The target is a NodT family outer membrane factor (OMF) lipoprotein of an efflux transporter from Bacteroidota.

Target sequence: MNWQKAQDRVYVQAVDQANENFRIVKDKYDNGVADTDDLLEADVQQLQSRINLAIGKANTVEKYYDLLLTNGEINQK

Starting nanobody, numbered sequentially along the chain: QVQLVESGGGLVQAGGSLRLSCAASGFTVSNAGLAWYRQAPGKEREWVAAIFSLDGSTKYADSVKGRFTISRDNAKNTVYLQMNSLKPEDTAVYYCYVAGLNRYWGQGTQVTVSA

The two are predicted to dock like this:
Amino acid sequence: MNWQKAQDRVYVQAVDQANENFRIVKDKYDNGVADTDDLLEADVQQLQSRINLAIGKANTVEKYYDLLLTNGEINQK
Amino acid sequence: QVQLVESGGGLVQAGGSLRLSCAASGFTVSNAGLAWYRQAPGKEREWVAAIFSLDGSTKYADSVKGRFTISRDNAKNTVYLQMNSLKPEDTAVYYCYVAGLNRYWGQGTQVTVSA
């Protein structure tokens, strides 16, 4: 669990970075410096970072249950 | 490989309606930022409408607000542009666009609005 906790922190940081980037691009868009294409790209990066975090958390839980099942198989001998 | 295929263009009188379709393959429209652009002869390409990927919210260019509606059908992996109350200035080639890691354009569909 601790090694997956460190990996989850990387995904959380990526979400925070994508959110900050969207805020910056939105400000540029509102000031006429960035176009809608730039805003859509930043939006997609926000979604992708959240998907990556969710997958990372699901893999952590899956690996934990896989460990329990493996130990259960061994112990049921 | 990503492909975008537009259809539904044609000739229509002012005040009429058309529905454009953009069939997507190689990616899932529900995970993408999607837009329609148009290019009239002798003019630069301009943005028309977008669906944002994170929350599904929509934005429209001022020239089309209240007349055009962008939508998507995730089951058909297709993006739509419903165009109502069409005007001659809406005459253009309309392009489907997907944002993200790779930016892709369709080949376009011609919309012609006669007075």
């Amino acid at each position: 669990m601790n090694w997956q906790k460190a990996q989850d922190r990387v995904y959380v940081q990526a979400v925070d970075q994508a959110n900050e980037n969207f805020r910056i691009v939105k400000d540029k868009y509102d000031n006429g410096v960035a176009d809608t294409d730039d805003l859509l790209e930043a939006d997609v990066q926000q979604l992708q970072s959240r998907i990556n975090l969710a997958i990372g958390k699901a893999n952590t839980v899956e690996k934990y249950y896989d460990l329990l099942l493996t130990n259960g198989e061994i112990n049921q001998k | 490989q990503v492909q975008l295929v537009e259809s539904g263009g044609g000739l229509v009188q002012a005040g009429g309606s058309l529905r454009l379709s953009c069939a997507a393959s190689g990616f899932t429209v529900s995970n993408a930022g999607l837009a329609w652009y148009r290019q009239a002869p002798g003019k630069e390409r301009e943005w028309v409408a977008a669906i944002f990927s994170l929350d599904g919210s929509t934005k429209y260019a001022d020239s089309v607000k209240g007349r055009f509606t962008i939508s998507r059908d995730n089951a058909k992996n297709t993006v739509y542009l419903q165009m109502n109350s069409l005007k001659p200035e809406d005459t253009a080639v309309y392009y489907c666009y997907v944002a993200g890691l790779n930016r892709y354009w369709g080949q376009g569909t011609q919309v012609t609005v006669s007075a």

All structures and binding outcomes here are computed predictions, and none is measured.

True or false: with G33L, the nanobody is predicted to bind less well than the starting design? False; it binds better in the model and becomes the incumbent, the best design so far. In CDR1, glycine only grazes target L40, D43 and V44, whereas leucine rests against L40 and V44, probably filling a hydrophobic gap. The pose also shifts, and the backbone of binder G100 gains a hydrogen bond to target Q48.

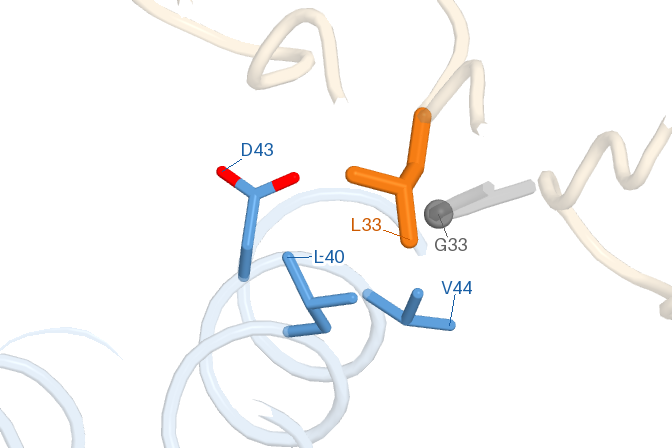
G33L beside target L40, D43 and V44, with the old side chain gray, the new one orange and target residues blue. Each close-up shows one of several predicted models, with close polar atoms joined by dashes; the description keeps to bonds found in a majority of the models.

What is the predicted binding outcome of N31L? No meaningful shift, so the incumbent stays. Asparagine and leucine alike only brush target L47 from this CDR1 position, so the added hydrophobic surface seems to go unused.

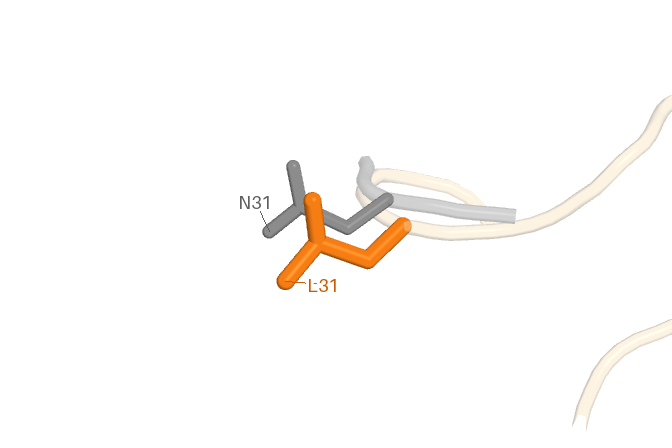
N31L, with no target residue near enough to be drawn.

Does K59I improve predicted binding? Yes, and it is carried forward. This CDR2 lysine lies against target Y29 and L39, while isoleucine only skims T36, L39 and L40. Binder F52 gains target F22 but loses L40, and other contacts go too, so the contacts do not readily explain the gain.

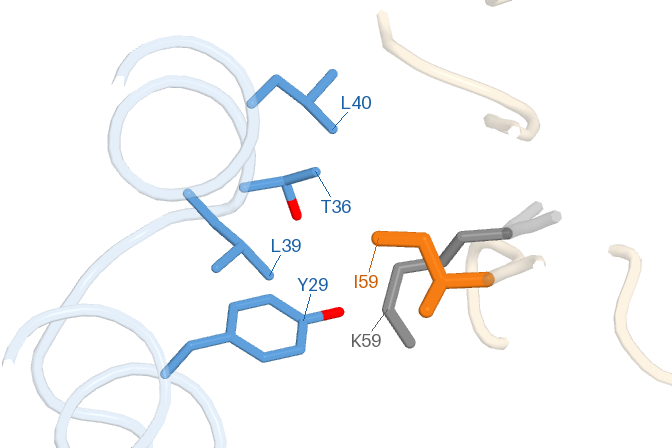
K59I with target Y29, T36, L39 and L40.

What does N31F+L33N+L101I do to the modelled interaction? It loosens it greatly, leaving no reliable pose, and is dropped. Polar asparagine at binder position 33 may forfeit leucine's packing against target L40 and V44. The other substitutions alter light contacts with target L47 and Q48, and their share cannot be separated.

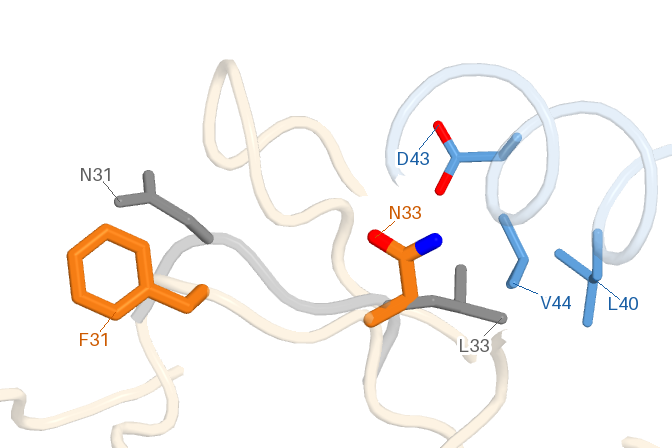
L33N and N31F overlaid on the incumbent's pose, with target L40, D43 and V44.

Is A50D+F52Y+L54V a help, a hindrance or neither for predicted binding? A severe hindrance, with no trustworthy placement of the binder. In the incumbent, which stays, A50 touches target L40, F52 meets target F22, L39 and D43, and L54 meets target Q46, L47 and R50. A charge against hydrophobic L40 could be costly, though any of these CDR2 substitutions may contribute.

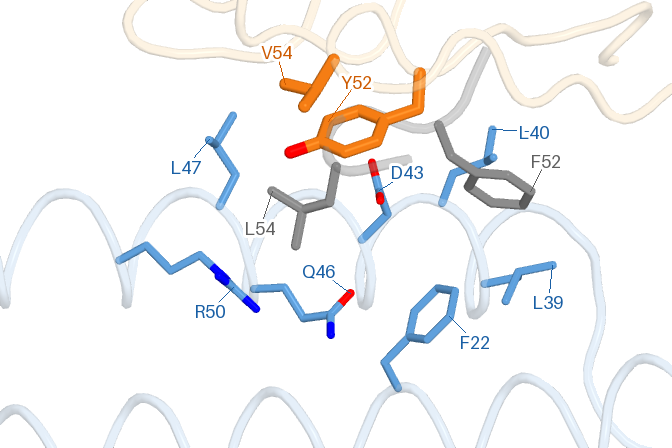
F52Y and L54V overlaid on the incumbent's pose, with target F22, L39, L40, D43, Q46, L47 and R50.

In the computational model, does A50L+L54Y+I59K tighten or loosen the complex? It tightens it, and all three enter the incumbent. Binder position 54 trades target Q46, L47 and R50 for F22, K26 and D43, adding a backbone hydrogen bond to D43. An aromatic ring plausibly suits F22 and the long side chain of K26. The restored binder K59 hydrogen-bonds to target Y29, while binder L50 only grazes target T36 and L40. This round alone cannot divide the credit.

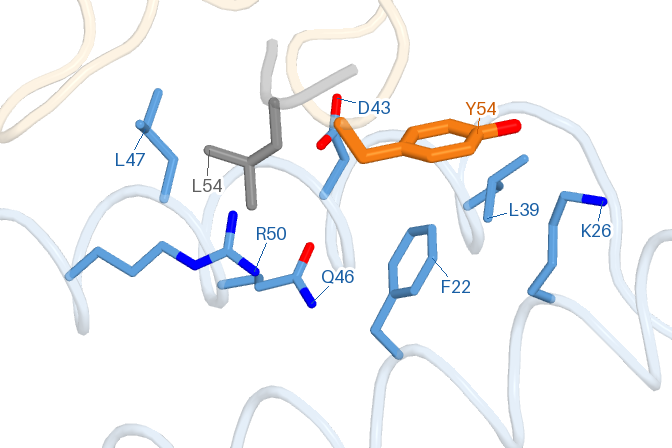
L54Y with target F22, K26, L39, D43, Q46, L47 and R50.

True or false: G100N weakens predicted binding? False; it is about the same, and the incumbent stays. This CDR3 position hydrogen-bonds to target Q48 through its backbone, which either residue can supply.

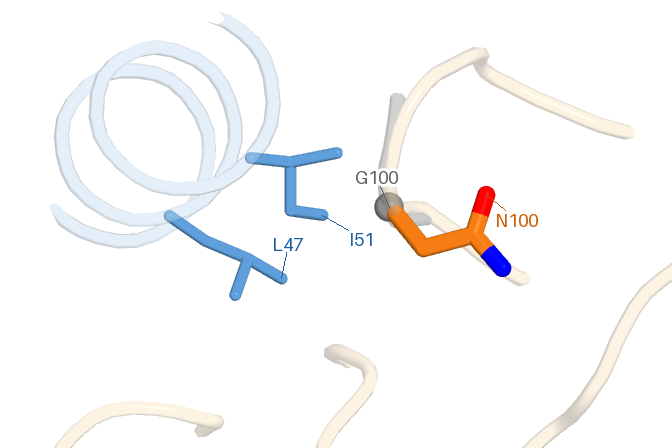
G100N with target L47 and I51.

What is the computed binding outcome of Y54E+L101F? A large reduction, without a dependable pose, so neither is kept. Glutamate removes the ring lying against target F22 and K26 and may repel target D43. Phenylalanine might also fit poorly where binder L101 meets target I51.

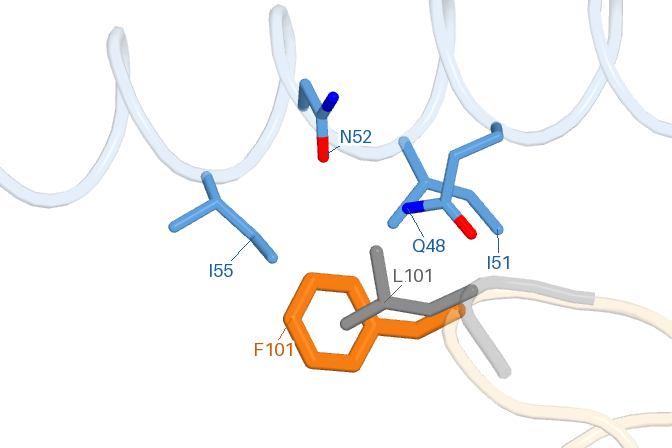
L101F with target Q48, I51, N52 and I55.

Does S53N+A99G+R103F improve modelled binding? No, it makes it far worse, and no convincing pose emerges. The incumbent keeps S53, which hydrogen-bonds to target D43, and A99 and R103, which both touch target V44. Phenylalanine cannot replace the arginine's salt bridge to target E41, one plausible cost among several.

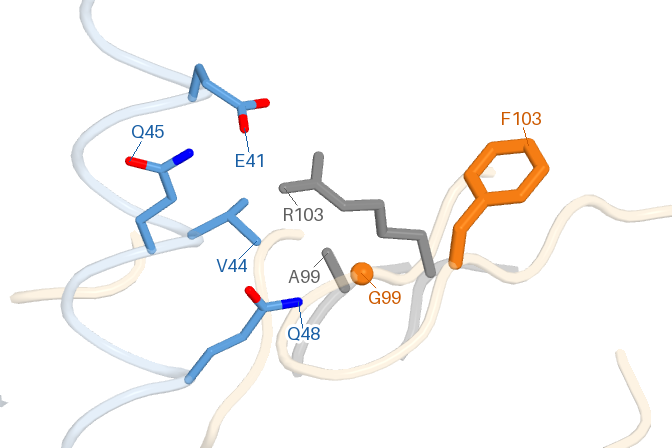
R103F and A99G overlaid on the incumbent's pose, with target E41, V44, Q45 and Q48.

What does N31P+L50I do to the predicted interaction? It tightens it, and both are carried forward. Glancing contacts become real packing: binder P31 settles against target L47, and binder I50 against target L40. Proline's ring and isoleucine's branch near the backbone may fit these leucines more closely, though neither substitution is tested alone.

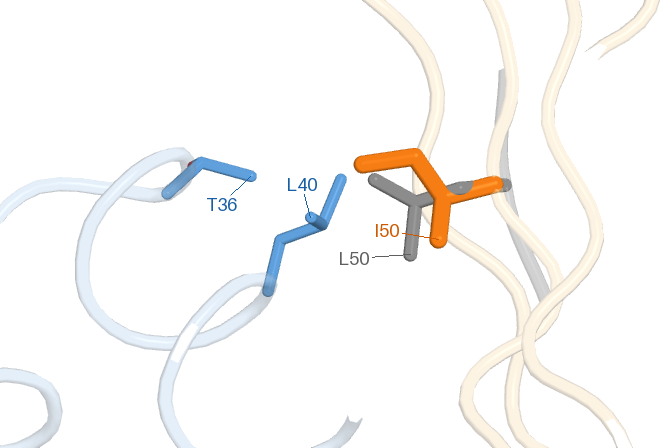
L50I with target T36 and L40.

What is your verdict on A32K+F52Y: help, hindrance or neither? A major hindrance to predicted binding; the pose is uncertain and the incumbent stays. A long, charged lysine replaces an alanine that brushes target L47, and tyrosine adds a hydroxyl to the ring against target L39, L40 and D43. Both variants containing F52Y fare badly, which casts suspicion on it without isolating it.

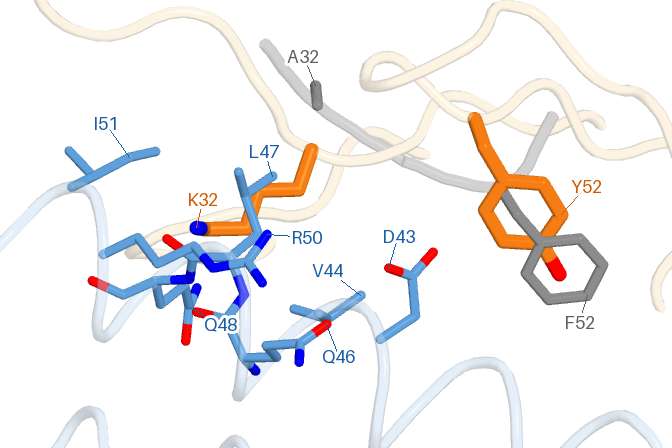
F52Y and A32K overlaid on the incumbent's pose, with target residues including D43, V44, L47 and I51.

In the model, does S53A tighten or loosen the complex? Neither, so serine stays. Alanine gives up the side-chain hydrogen bond to target D43, keeps the backbone one and gains contact with target L47. The hydroxyl appears dispensable, or the new packing makes up for it.

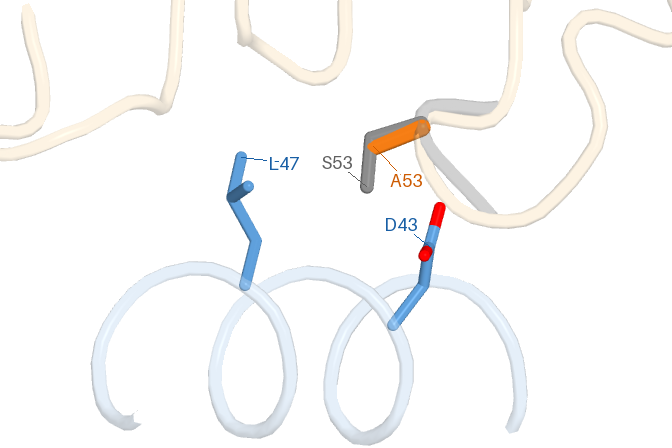
S53A with target D43 and L47.

True or false: with P31I+F52L, the binder is expected to bind less well than the incumbent? True, by a wide margin, and the pair is dropped. Binder I31 only skims target L47, and binder L52 keeps target L39 and D43 but loses L40. Packing of binder Y54 against target D43 and of binder L101 against target I55 also goes, suggesting a poorer fit across the interface.

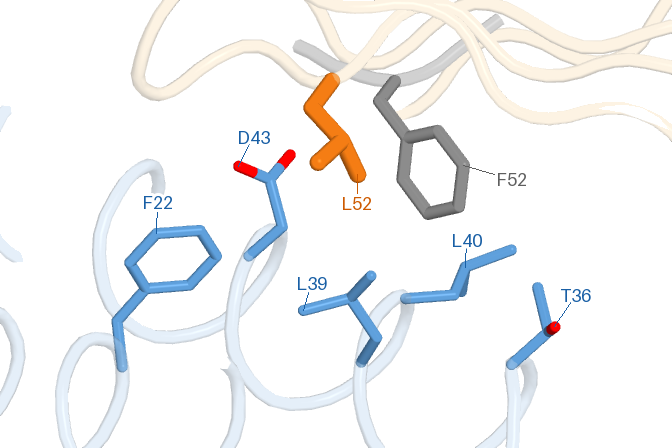
F52L with target F22, T36, L39, L40 and D43.

What is the predicted binding outcome of F52G? A large reduction, with no credible pose, so F52 stays. Glycine has no side chain to cover target L39, L40 and D43. As a lone substitution, it gives direct evidence that the modelled interface depends on this position.

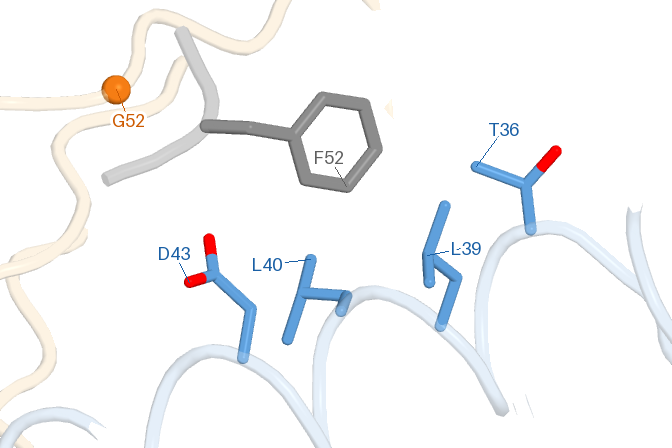
F52G overlaid on the incumbent's pose, with target T36, L39, L40 and D43.

Does S53V improve computed binding? No, it makes it much worse, leaves the pose unresolved and is discarded. Since alanine is tolerated, losing serine's hydroxyl is an unlikely cause. More probably, branched valine crowds the spot where the binder's backbone bonds to target D43.

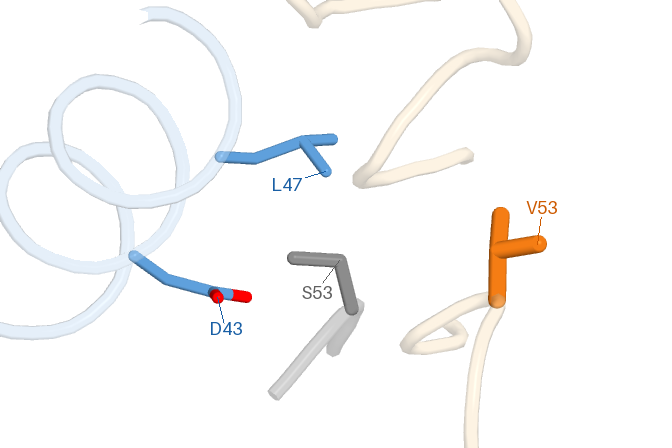
S53V overlaid on the incumbent's pose, with target D43 and L47.

What does Y54L do to the modelled interaction? It loosens it, so tyrosine stays. Leucine retains target F22 and D43, including the backbone hydrogen bond, but exchanges K26 for Q46. Tyrosine's reach to K26 or its broader ring may be the advantage, which supports a role for it in the earlier combined gain.

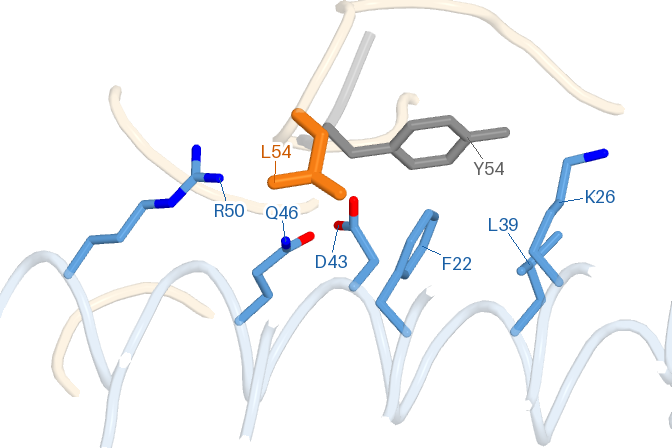
Y54L with target F22, K26, L39, D43, Q46 and R50.

Would you call I50L+Y54F+L101P a help, a hindrance or neither? A large hindrance to predicted binding, and the incumbent stands. Binder L50 has only light contact with target L40, while binder F54 keeps tyrosine's contacts and adds target L39. Binder P101, lacking a backbone NH, loses the hydrogen bond to target Q48, along with packing against I55. The lost contacts point to positions 50 and 101, but a role for tyrosine's hydroxyl remains possible.

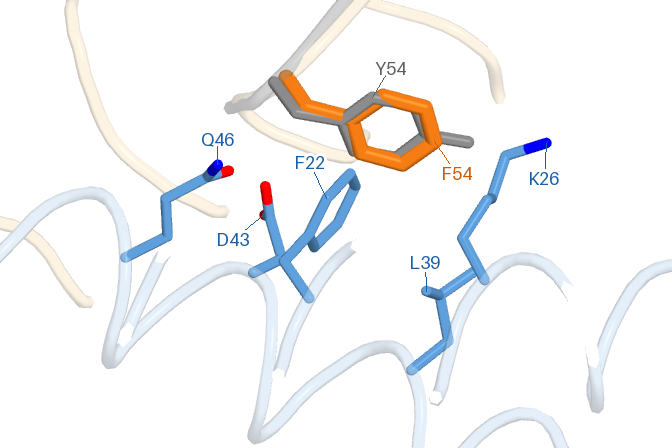
Y54F with target F22, K26, L39, D43 and Q46.

In the model, does Y54D tighten or loosen the complex? It loosens it sharply, with no reliable pose, and is not kept. Aspartate is probably too short and polar to cover target F22 and K26, and it brings a negative charge near target D43.

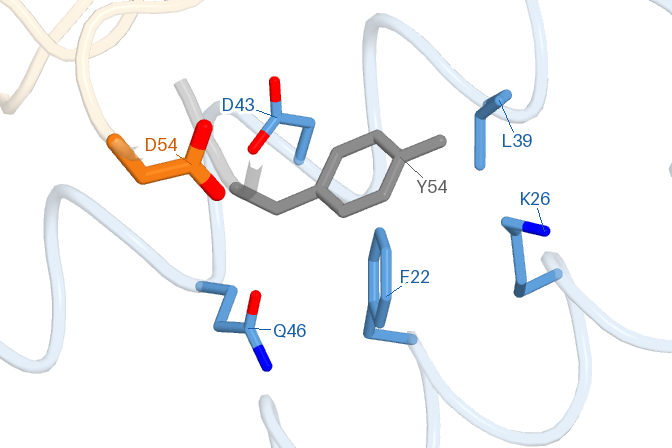
Y54D overlaid on the incumbent's pose, with target F22, K26, L39, D43 and Q46.

The best design overall is the incumbent from the tenth round. It carries N31P+G33L+A50I+L54Y relative to the start and is predicted to bind far better, with a confidently modelled interface.

Final sequence: QVQLVESGGGLVQAGGSLRLSCAASGFTVSPALLAWYRQAPGKEREWVAIIFSYDGSTKYADSVKGRFTISRDNAKNTVYLQMNSLKPEDTAVYYCYVAGLNRYWGQGTQVTVSA

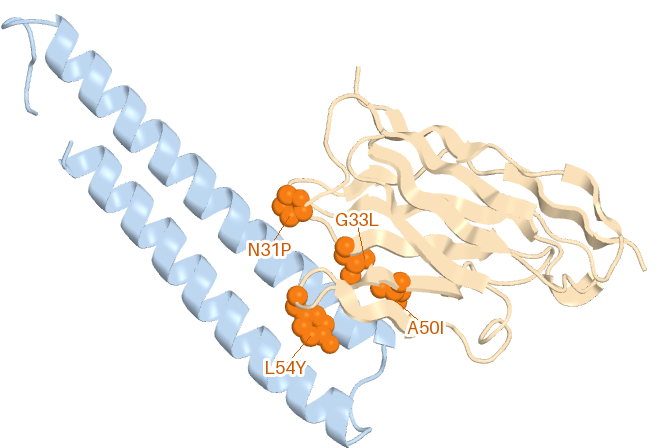
The whole final complex, with the target pale blue, the binder pale orange and side chains that differ from the start as orange spheres.

The predictions favor a binder that covers the target's hydrophobic helical surface at L39, L40, V44 and L47. On the binder, that means leucine at 33 and phenylalanine at 52, supported by P31 and I50, which help as a pair. Position 54 does best with tyrosine against target F22 and K26, and position 53 with a small serine or alanine, while the backbone at both positions bonds to target D43. In CDR3, the favored design keeps backbone hydrogen bonds from 100 and 101 to target Q48, L101 against target I51 and I55, and R103 paired with target E41, though their individual worth is untested.

The predictions argue against stripping the side chain from binder position 52, placing branched valine at 53 or putting an acid at 54. Aspartate at 50, asparagine at 33, tyrosine or leucine at 52 and proline at 101 also look risky, but that evidence comes only from combined substitutions.